# Editing a minibinder against neuroglobin

The starting design was a helical, 85-residue minibinder that lay with its second helix across neuroglobin, an oxygen-binding globin of nerve cells.

Target sequence: MELPEPELIRQSWREVSRSPLEHGTVLFARLFDLEPDLLPLFQYNCRQFSSPEDCLSSPEFLDHIRKVMLVIDAAVTNVEDLSSLEEYLAGLGRKHRAVGVKLSSFSTVGESLLYMLEKCLGPAFTPATRAAWSQLYGAVVQAMSRGWGGE

Starting design: DRRERRFRREYERALRLLREAARNGPSSESVERALFAFKILFAMARGNSRARRLLEKIERQVEREFGNSDFGREFRRFMRDDDWV

The predicted pose of the binder on its target:
């Protein structure tokens, strides 16, 4: 139907972005709960994590969370026109494909994002705000999907 | 054209963020935003040698002017990071 409502996105993200690491941790805890097979893809210094709790407490993964939250922040900043991010997101998609992330896993990431937003915002996470975030996330995934074009 | 206008717009935004990070000191949020803006520009410049030469000039300027600062150290780390999400 319509493009995402920019002000709903900006207002809701303002709350989340006050504590990006805390909220990013909620996102990834949910992600690993929904799709445990993603945990082995995160290895640092040839070390694999034994549990999601071990992963979510590691300094290396906390750096990854910060970077993911910066990517989401960039999508919010460009909510009215994502064209500036297209090449970056396509490259990000290729990198995820190369390490074994399936394109279908981005549905799980999307559900985990919406879960985190609901937990952070409570009653302020209205159906309209949820719809706006679903539209923004769909556009981000569409841009990333160019990384899977060959397979 | 539209692609060149988009690149110019993002280039000016990235320069503004760079100047703000340099003026404001070593705030990690300010530095991270500036570095990420250059990551976006680097992706946009893929396959365009003129745009890449411009970005390489800025990289050298950052090293000359800020090489011993917190910003310069973060910029060097960022330019080495192949897997920045």
């Amino acid at each position: 139907m319509e493009l995402p409502e920019p002000e709903l996105i900006r207002q809701s993200w303002r709350e989340v972005s006050r504590s990006p690491l805390e909220h990013g941790t909620v996102l990834f805890a949910r992600l690993f709960d929904l799709e445990p097979d993603l945990l082995p893809l995160f290895q640092y210094n040839c070390r694999q994590f034994s549990s999601p709790e071990d992963c979510l407490s590691s300094p290396e993964f906390l750096d990854h969370i910060r970077k993911v939250m910066l990517v989401i922040d960039a999508a919010v900043t460009n909510v009215e026109d994502l064209s500036s991010l297209e090449e970056y997101l396509a490259g990000l998609g290729r990198k995820h494909r190369a390490v074994g992330v399936k394109l279908s896993s981005f549905s799980t990431v999307g559900e985990s994002l919406l879960y985190m937003l609901e937990k952070c915002l409570g009653p302020a996470f209205t159906p309209a705000t949820r719809a706006a975030w679903s539209q923004l996330y769909g556009a981000v995934v569409q841009a990333m999907s160019r990384g899977w074009g060959g397979e | 054209d539209r692609r060149e206008r988009r690149f110019r717009r993002e280039y000016e935004r990235a320069l503004r963020l760079l100047r703000e990070a340099a003026r404001n000191g070593p705030s990690s949020e300010s530095v991270e935003r500036a570095l990420f803006a250059f990551k976006i520009l680097f992706a946009m410049a893929r396959g365009n040698s003129r745009a890449r030469r411009l970005l390489e000039k800025i990289e050298r300027q950052v090293e000359r002017e800020f090489g011993n600062s917190d910003f310069g150290r973060e910029f060097r780390r960022f330019m080495r990071d192949d897997d920045w999400v």

On helix 2, binder F36, I40 and A43 covered a largely nonpolar patch that included target L70, V71, L85 and Y88, while binder R33 paired with target D73. Helix 1 leaned on target S83 and S84, and the binder's tail reached target H64, K67, L70 and L92.

All structures and effects on binding were computed rather than measured. Each mutant was compared with the parent sequence, meaning the best design up to that point.

## 1. R6E, R33Q, D81A

Binder R6 rested on target S83, while binder R33 and D81 formed salt bridges with target D73 and K67. According to the prediction, the mutant bound far worse than the parent sequence, which was kept. No reliable pose emerged. Removing both salt bridges was a plausible cause, although the charge reversal could also have contributed.

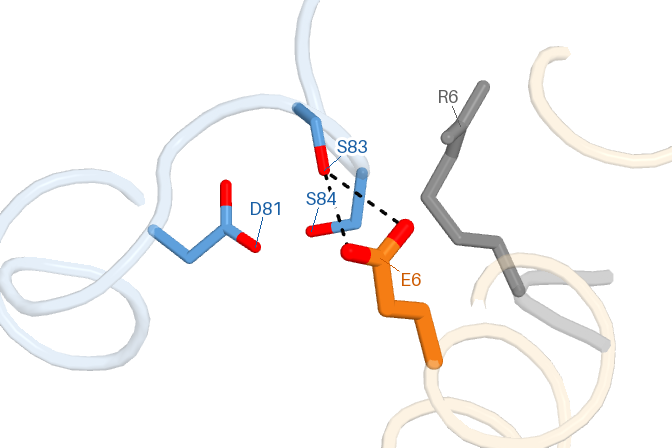
Binder R6E, with the old side chain gray, the new one orange, and target D81, S83 and S84 blue. These views use one predicted model apiece and draw its polar contacts as dashes; the discussion ignores those that don't recur across predictions.

## 2. E10K, W84Q, V85Y

Binder E10 touched target S84, binder W84 lay on target K67 and L70, and binder V85 met target H64, K67 and L92. These edits pushed predicted binding downward and were dropped. The mutant could not be placed with confidence, so contacts offered no explanation. Trading tryptophan for glutamine may have cost the tail useful nonpolar surface.

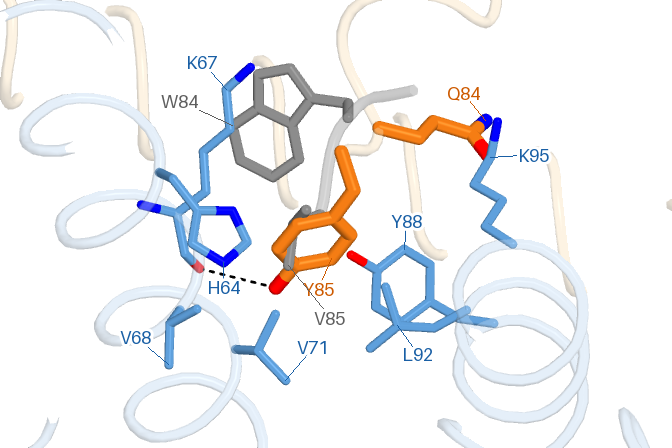
Binder V85Y and W84Q near target H64, K67, Y88 and L92.

## 3. E29W, F36L, D82W

Binder E29 had no stable partner, binder F36 covered target L70, V71, A74 and Y88, and binder D82 grazed target K95. The mutant was expected to bind more tightly and became the parent sequence.

The pose shifted, and binder W29 spread over target P20, R66, M69, L70 and D73. Binder L36 retained target L70, V71 and Y88, while binder W82 found no lasting contact. Elsewhere, binder R13, E32 and I40 gained target T77, R66 and Y88, respectively. Burial of the broad ring at position 29 probably helped, but no edit was tested alone.

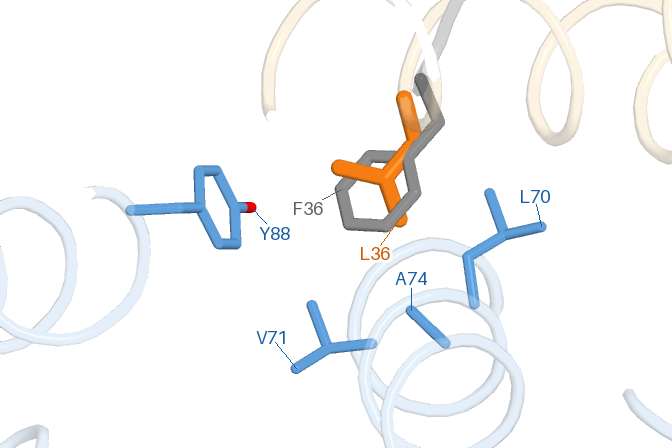
Binder F36L against target L70, V71, A74 and Y88.

## 4. E32F, D83R

Binder E32 formed a salt bridge with target R66 and touched target L70, whereas binder D83 had no regular partner. Engineered into the parent sequence, the edits loosened modelled binding and were discarded. Binder F32 lay against the same residues without the charge pairing, and binder R83 came near the likewise positive target K67. Either electrostatic change could have been costly in this parent.

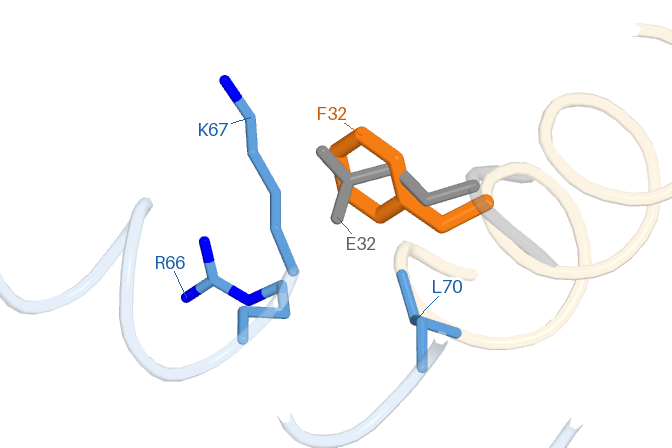
Binder E32F beside target R66, K67 and L70.

## 5. E32F, E59A

Binder E32, the partner of target R66, was replaced again, now alongside binder E59 on helix 3, which made no steady contact. The prediction had this mutant binding worse than the parent sequence, which stayed. Binder F32 again rested on target R66 and L70. The shared edit suggested that, in this background, ring packing did not repay the lost salt bridge.

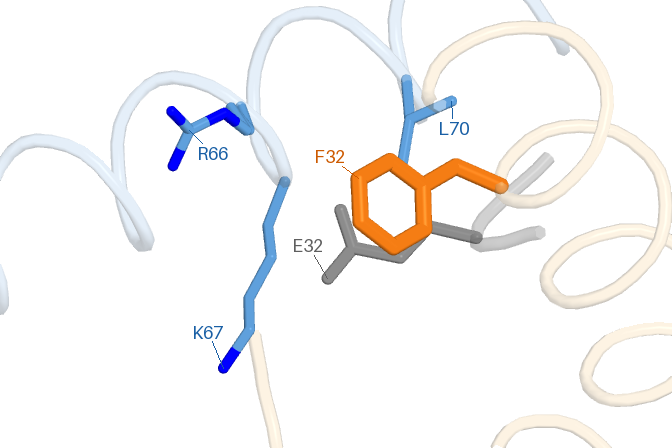
Binder E32F with target R66, K67 and L70.

## 6. R13L, E32I, I40L

Binder R13 hydrogen-bonded to target T77, binder E32 paired with target R66, and binder I40 sat on target L85 and Y88. Together the edits drove predicted binding sharply downward, and none was kept. There was no dependable pose to inspect. Lost polar contacts and altered side-chain branching over the nonpolar patch were both possible causes.

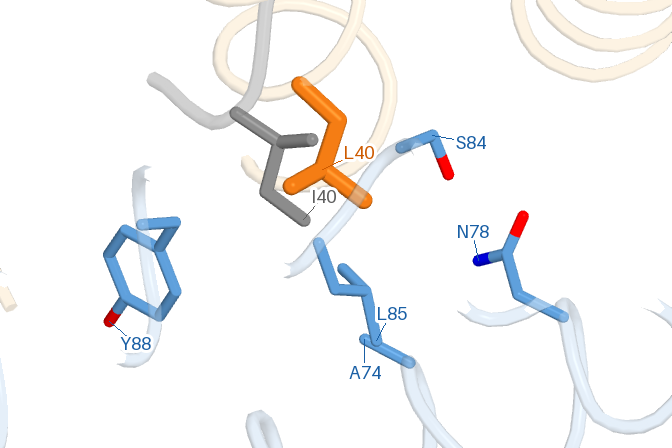
Binder I40L near target A74, L85 and Y88.

## 7. R6S, R9E, R33H

Binder R6 and R9 hydrogen-bonded to target S83 and S84, respectively, and binder R33 bridged to target D73. The mutant was expected to bind much less tightly than the parent sequence and was set aside. Binder S6 only brushed target S84, and binder E9 disengaged. Binder H33 still touched target L70 but held target D73 by a hydrogen bond in place of the salt bridge. The replacements probably lacked arginine's reach and charge.

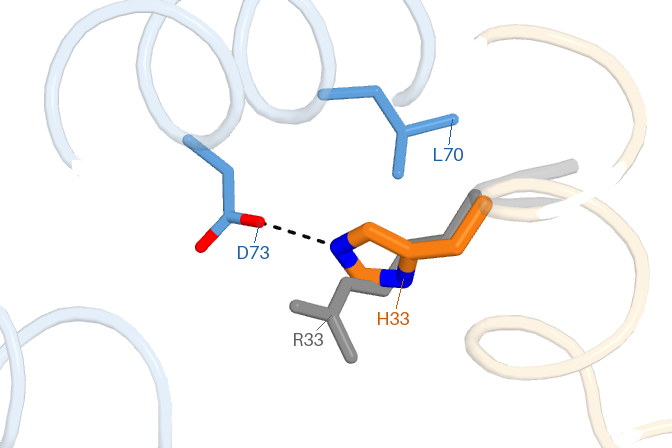
Binder R33H beside target L70 and D73.

## 8. E10Q, S28R, A37Y

Binder E10 leaned on target S84, while binder S28 and A37 had no consistent contacts. Built into the parent sequence, these edits tightened predicted binding and were carried forward.

Binder Q10 hydrogen-bonded to target N78 and S84, and binder Y37 covered target A74 while bonding to target N78. Binder R28 formed a salt bridge with target D63, despite lying against the positive target R66. Binder R6 and R9 also gained salt bridges to target D81. Longer side chains apparently reached unused polar partners, though the credit could not be divided.

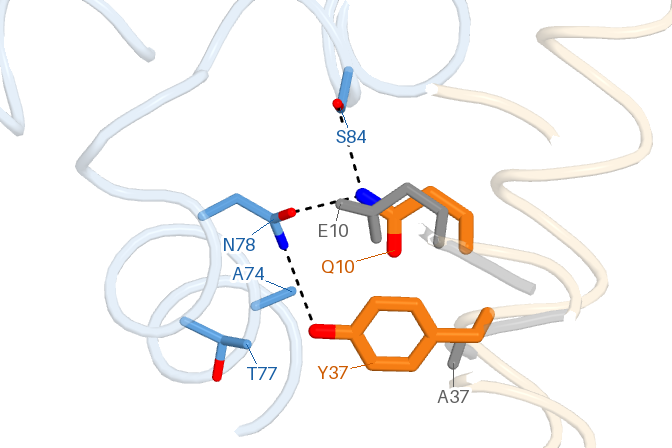
Binder E10Q and A37Y with target A74, T77, N78 and S84.

## 9. Q10K, R33V, A43V

Binder Q10 bonded to target N78 and S84, binder R33 paired with target D73, and binder A43 sat against target E87 and Y88. According to the prediction, the mutant bound far worse, so the parent sequence stood. Binder K10 and V43 kept their predecessors' partners, but binder V33 scarcely reached target L70 and D73. That pointed to the missing salt bridge, in line with mutants 1 and 7.

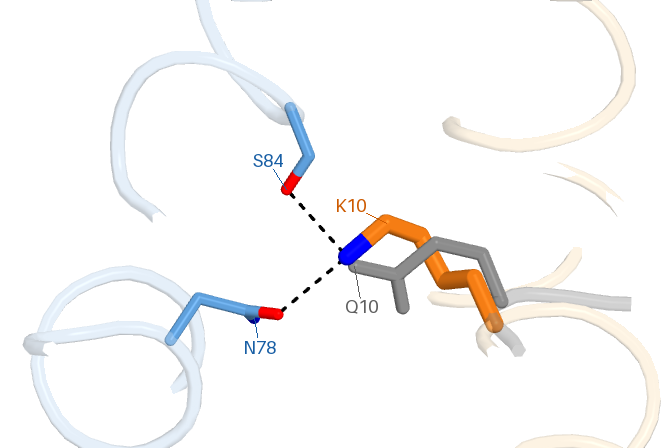
Binder Q10K beside target N78 and S84.

## 10. E32F, D83R

The edits of mutant 4 returned on the newer parent sequence, where binder E32 paired with target R66 and binder D83 skimmed target K95. Predicted binding moved essentially nowhere, and the edits were not adopted. Binder F32 lay against target D63, R66 and K67, while binder R83 made no steady contact. Different ring packing and the absence of the earlier repulsion may have made the salt bridge dispensable here.

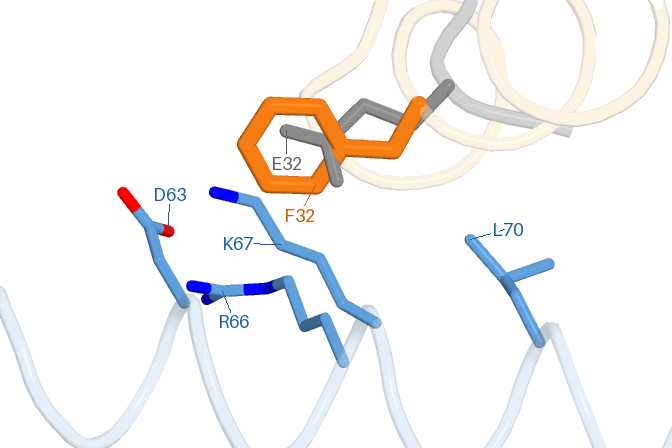
Binder E32F among target D63, R66, K67 and L70.

## 11. K39F, A43R, D83F

Binder K39 rested on target Y88, binder A43 on target E87 and Y88, and binder D83 lightly on target K95. The mutant was expected to bind less tightly than the parent sequence and was dropped. Binder F39 nearly lost target Y88, and binder R43 brought positive charge near target R94 and K95. These costs seemingly outweighed binder F83's contact with target K67 and backbone hydrogen bond to target K95.

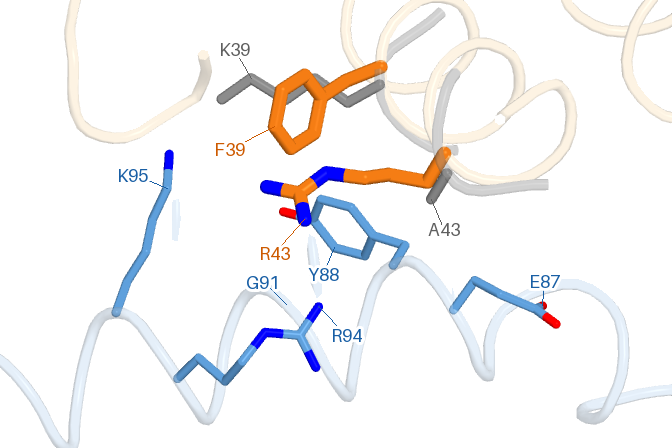
Binder A43R and K39F near target E87, Y88, R94 and K95.

## 12. M44A, E56R

Binder M44 only grazed target S84 and E87, and binder E56 on helix 3 had no regular partner. Introduced into the parent sequence, the pair loosened computed binding and was not retained. Binder A44 still brushed target E87, and binder R56 stayed unengaged. The contacts did not explain the loss.

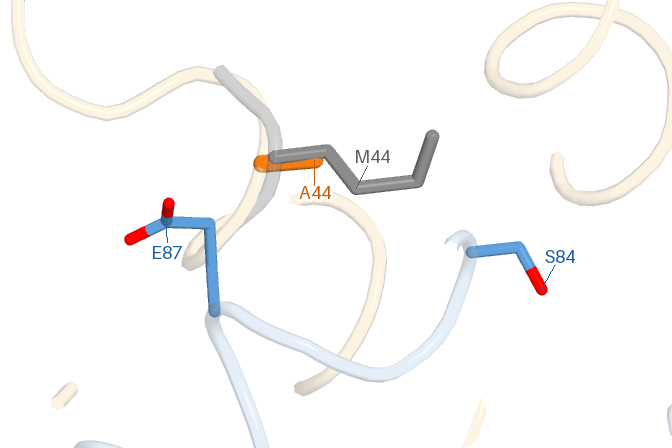
Binder M44A near target S84 and E87.

## 13. R8M, L35V

Neither binder R8 on helix 1 nor binder L35 on helix 2 touched the target consistently. The prediction had this mutant binding better, and it became the parent sequence. The new side chains also lacked target partners, although binder W82 now settled on target L70. An indirect adjustment of the helices was possible, but the cause remained unclear.

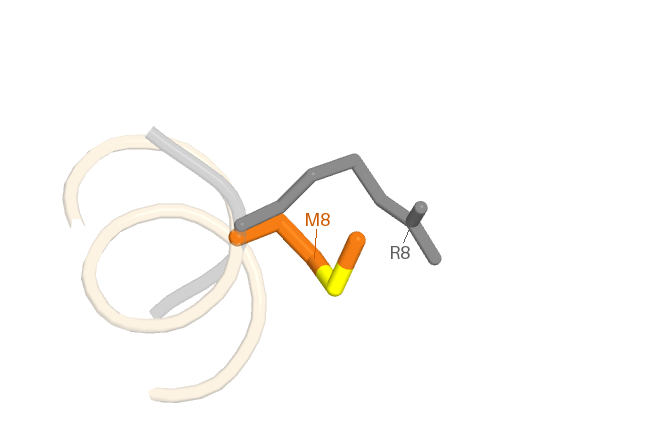
Binder R8M, with no target residue close enough to draw.

## 14. Y37M, A43K

Binder Y37 covered target A74 and bonded to target N78, while binder A43 met target E87 and Y88. The edits pushed modelled binding steeply downward and were discarded. Binder M37 kept target A74 but had no hydroxyl for the hydrogen bond, and binder K43 touched only target Y88. Binder W82 and W84 also lost target K67 and H96, respectively. Both the missing bond and added bulk at position 43 may have mattered.

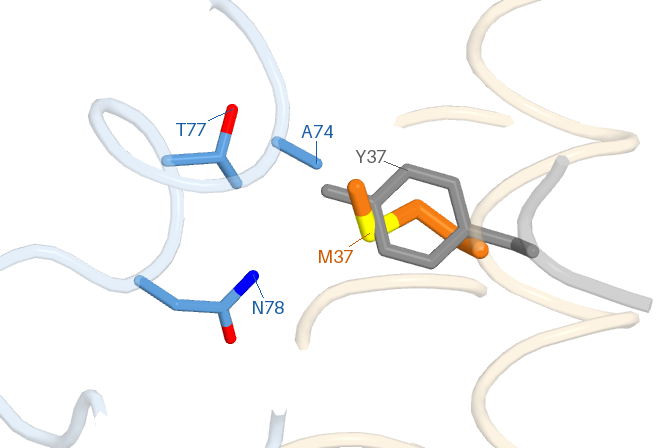
Binder Y37M beside target A74, T77 and N78.

## 15. R28S, L36E, V85I

Binder R28 paired with target D63, binder L36 lay on target L70, V71 and Y88, and binder V85 barely reached target Y88, L92 and K95. The mutant was expected to bind far less tightly than the parent sequence, which was kept. Binder S28 lost the salt bridge, and binder I85 found no stable contact. Binder E36 hydrogen-bonded to target Y88 but left target V71. Burying a carboxylate on this nonpolar patch was probably expensive.

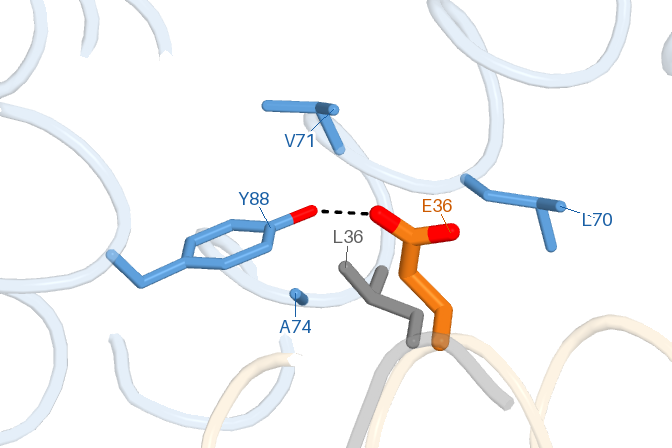
Binder L36E against target L70, V71, A74 and Y88.

## 16. E4F, A21I, M44A

Binder E4 and A21 on helix 1 had no lasting contacts, and binder M44 skimmed target S84 and E87. Placed in the parent sequence, the edits weakened predicted binding and were dropped. None of the new side chains gained a partner, while binder R6 lost its salt bridge to target D81 and binder Y37 its bond to target N78. Taken with mutant 12, this hinted that M44 supported the interface indirectly.

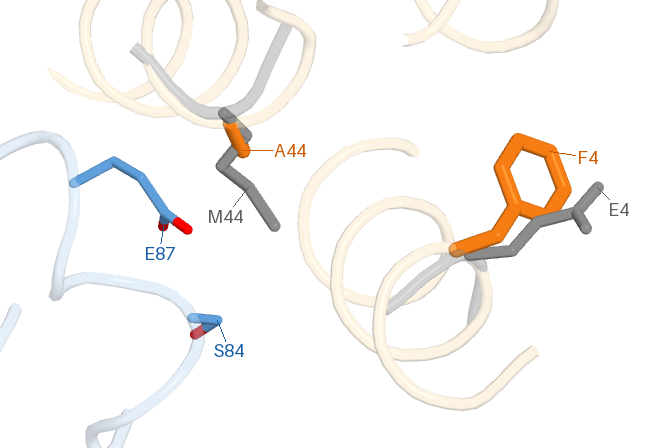
Binder M44A and E4F, with target S84 and E87.

## 17. R2L, R52Q, V85M

Binder R2 and R52 had no steady partners, and the terminal binder V85 only brushed target Y88, L92 and K95. According to the prediction, the mutant bound better than the parent sequence, and its edits were kept.

Binder M85 reached into a mostly hydrophobic pocket of target L41, F42, H64, V99 and V101, and binder D83 gained a backbone hydrogen bond to target K67. Binder L2 and Q52 stayed unengaged. Methionine's long, flexible chain was therefore the likeliest contributor, though it was not tested alone.

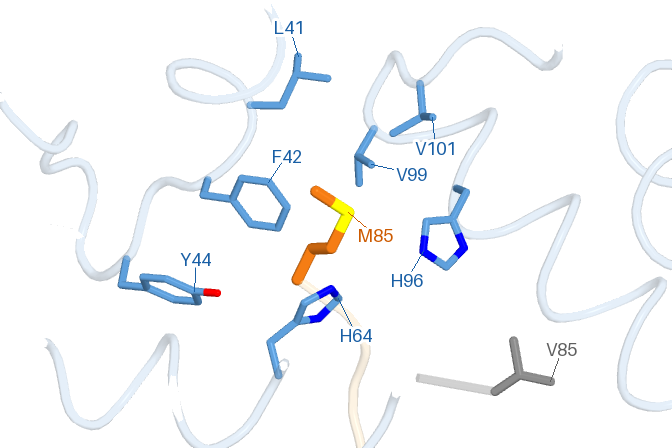
Binder V85M, with the old binder laid onto the new pose, among target L41, F42, H64, V99 and V101.

## What the predictions favored

Mutant 17 was the best design overall, with a confidently modelled interface and far better predicted binding than the start.

Final design: DLRERRFMRQYERALRLLREAARNGPSRWSVERAVLYFKILFAMARGNSRAQRLLEKIERQVEREFGNSDFGREFRRFMRDWDWM

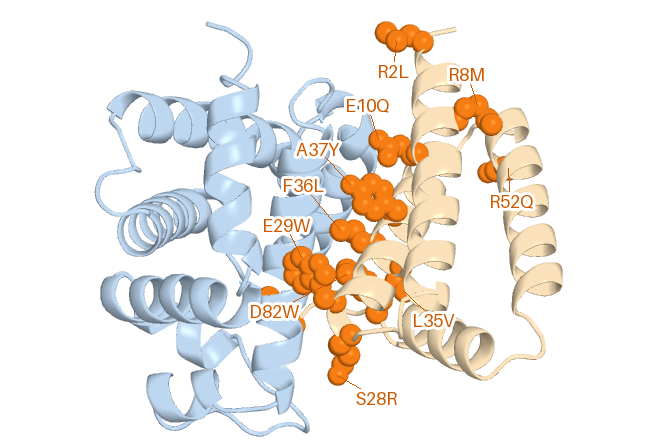
The final complex, with the target pale blue, the binder pale orange and side chains that differ from the start as orange spheres.

The predictions favored a nonpolar center on helix 2: a broad aromatic at binder position 29 over target M69 and L70, and aliphatic residues at binder positions 36 and 40 over target V71, L85 and Y88. The tail supplied another anchor, with binder W84 among target H64, V68, L92 and H96, and a flexible hydrophobic residue at binder position 85 reaching target F42 and V99.

Around these, they favored long polar side chains. Binder arginines at positions 6 and 9 met target D81, and those at 28 and 33 met target D63 and D73. Binder Q10, R13 and Y37 hydrogen-bonded to target N78.

Disfavored mutants included all those that replaced binder R33, put a charge at position 36, enlarged A43 or trimmed M44, whereas the need for binder E32 seemed to depend on the background. Because edits always came in groups, these preferences for single positions remained inferences.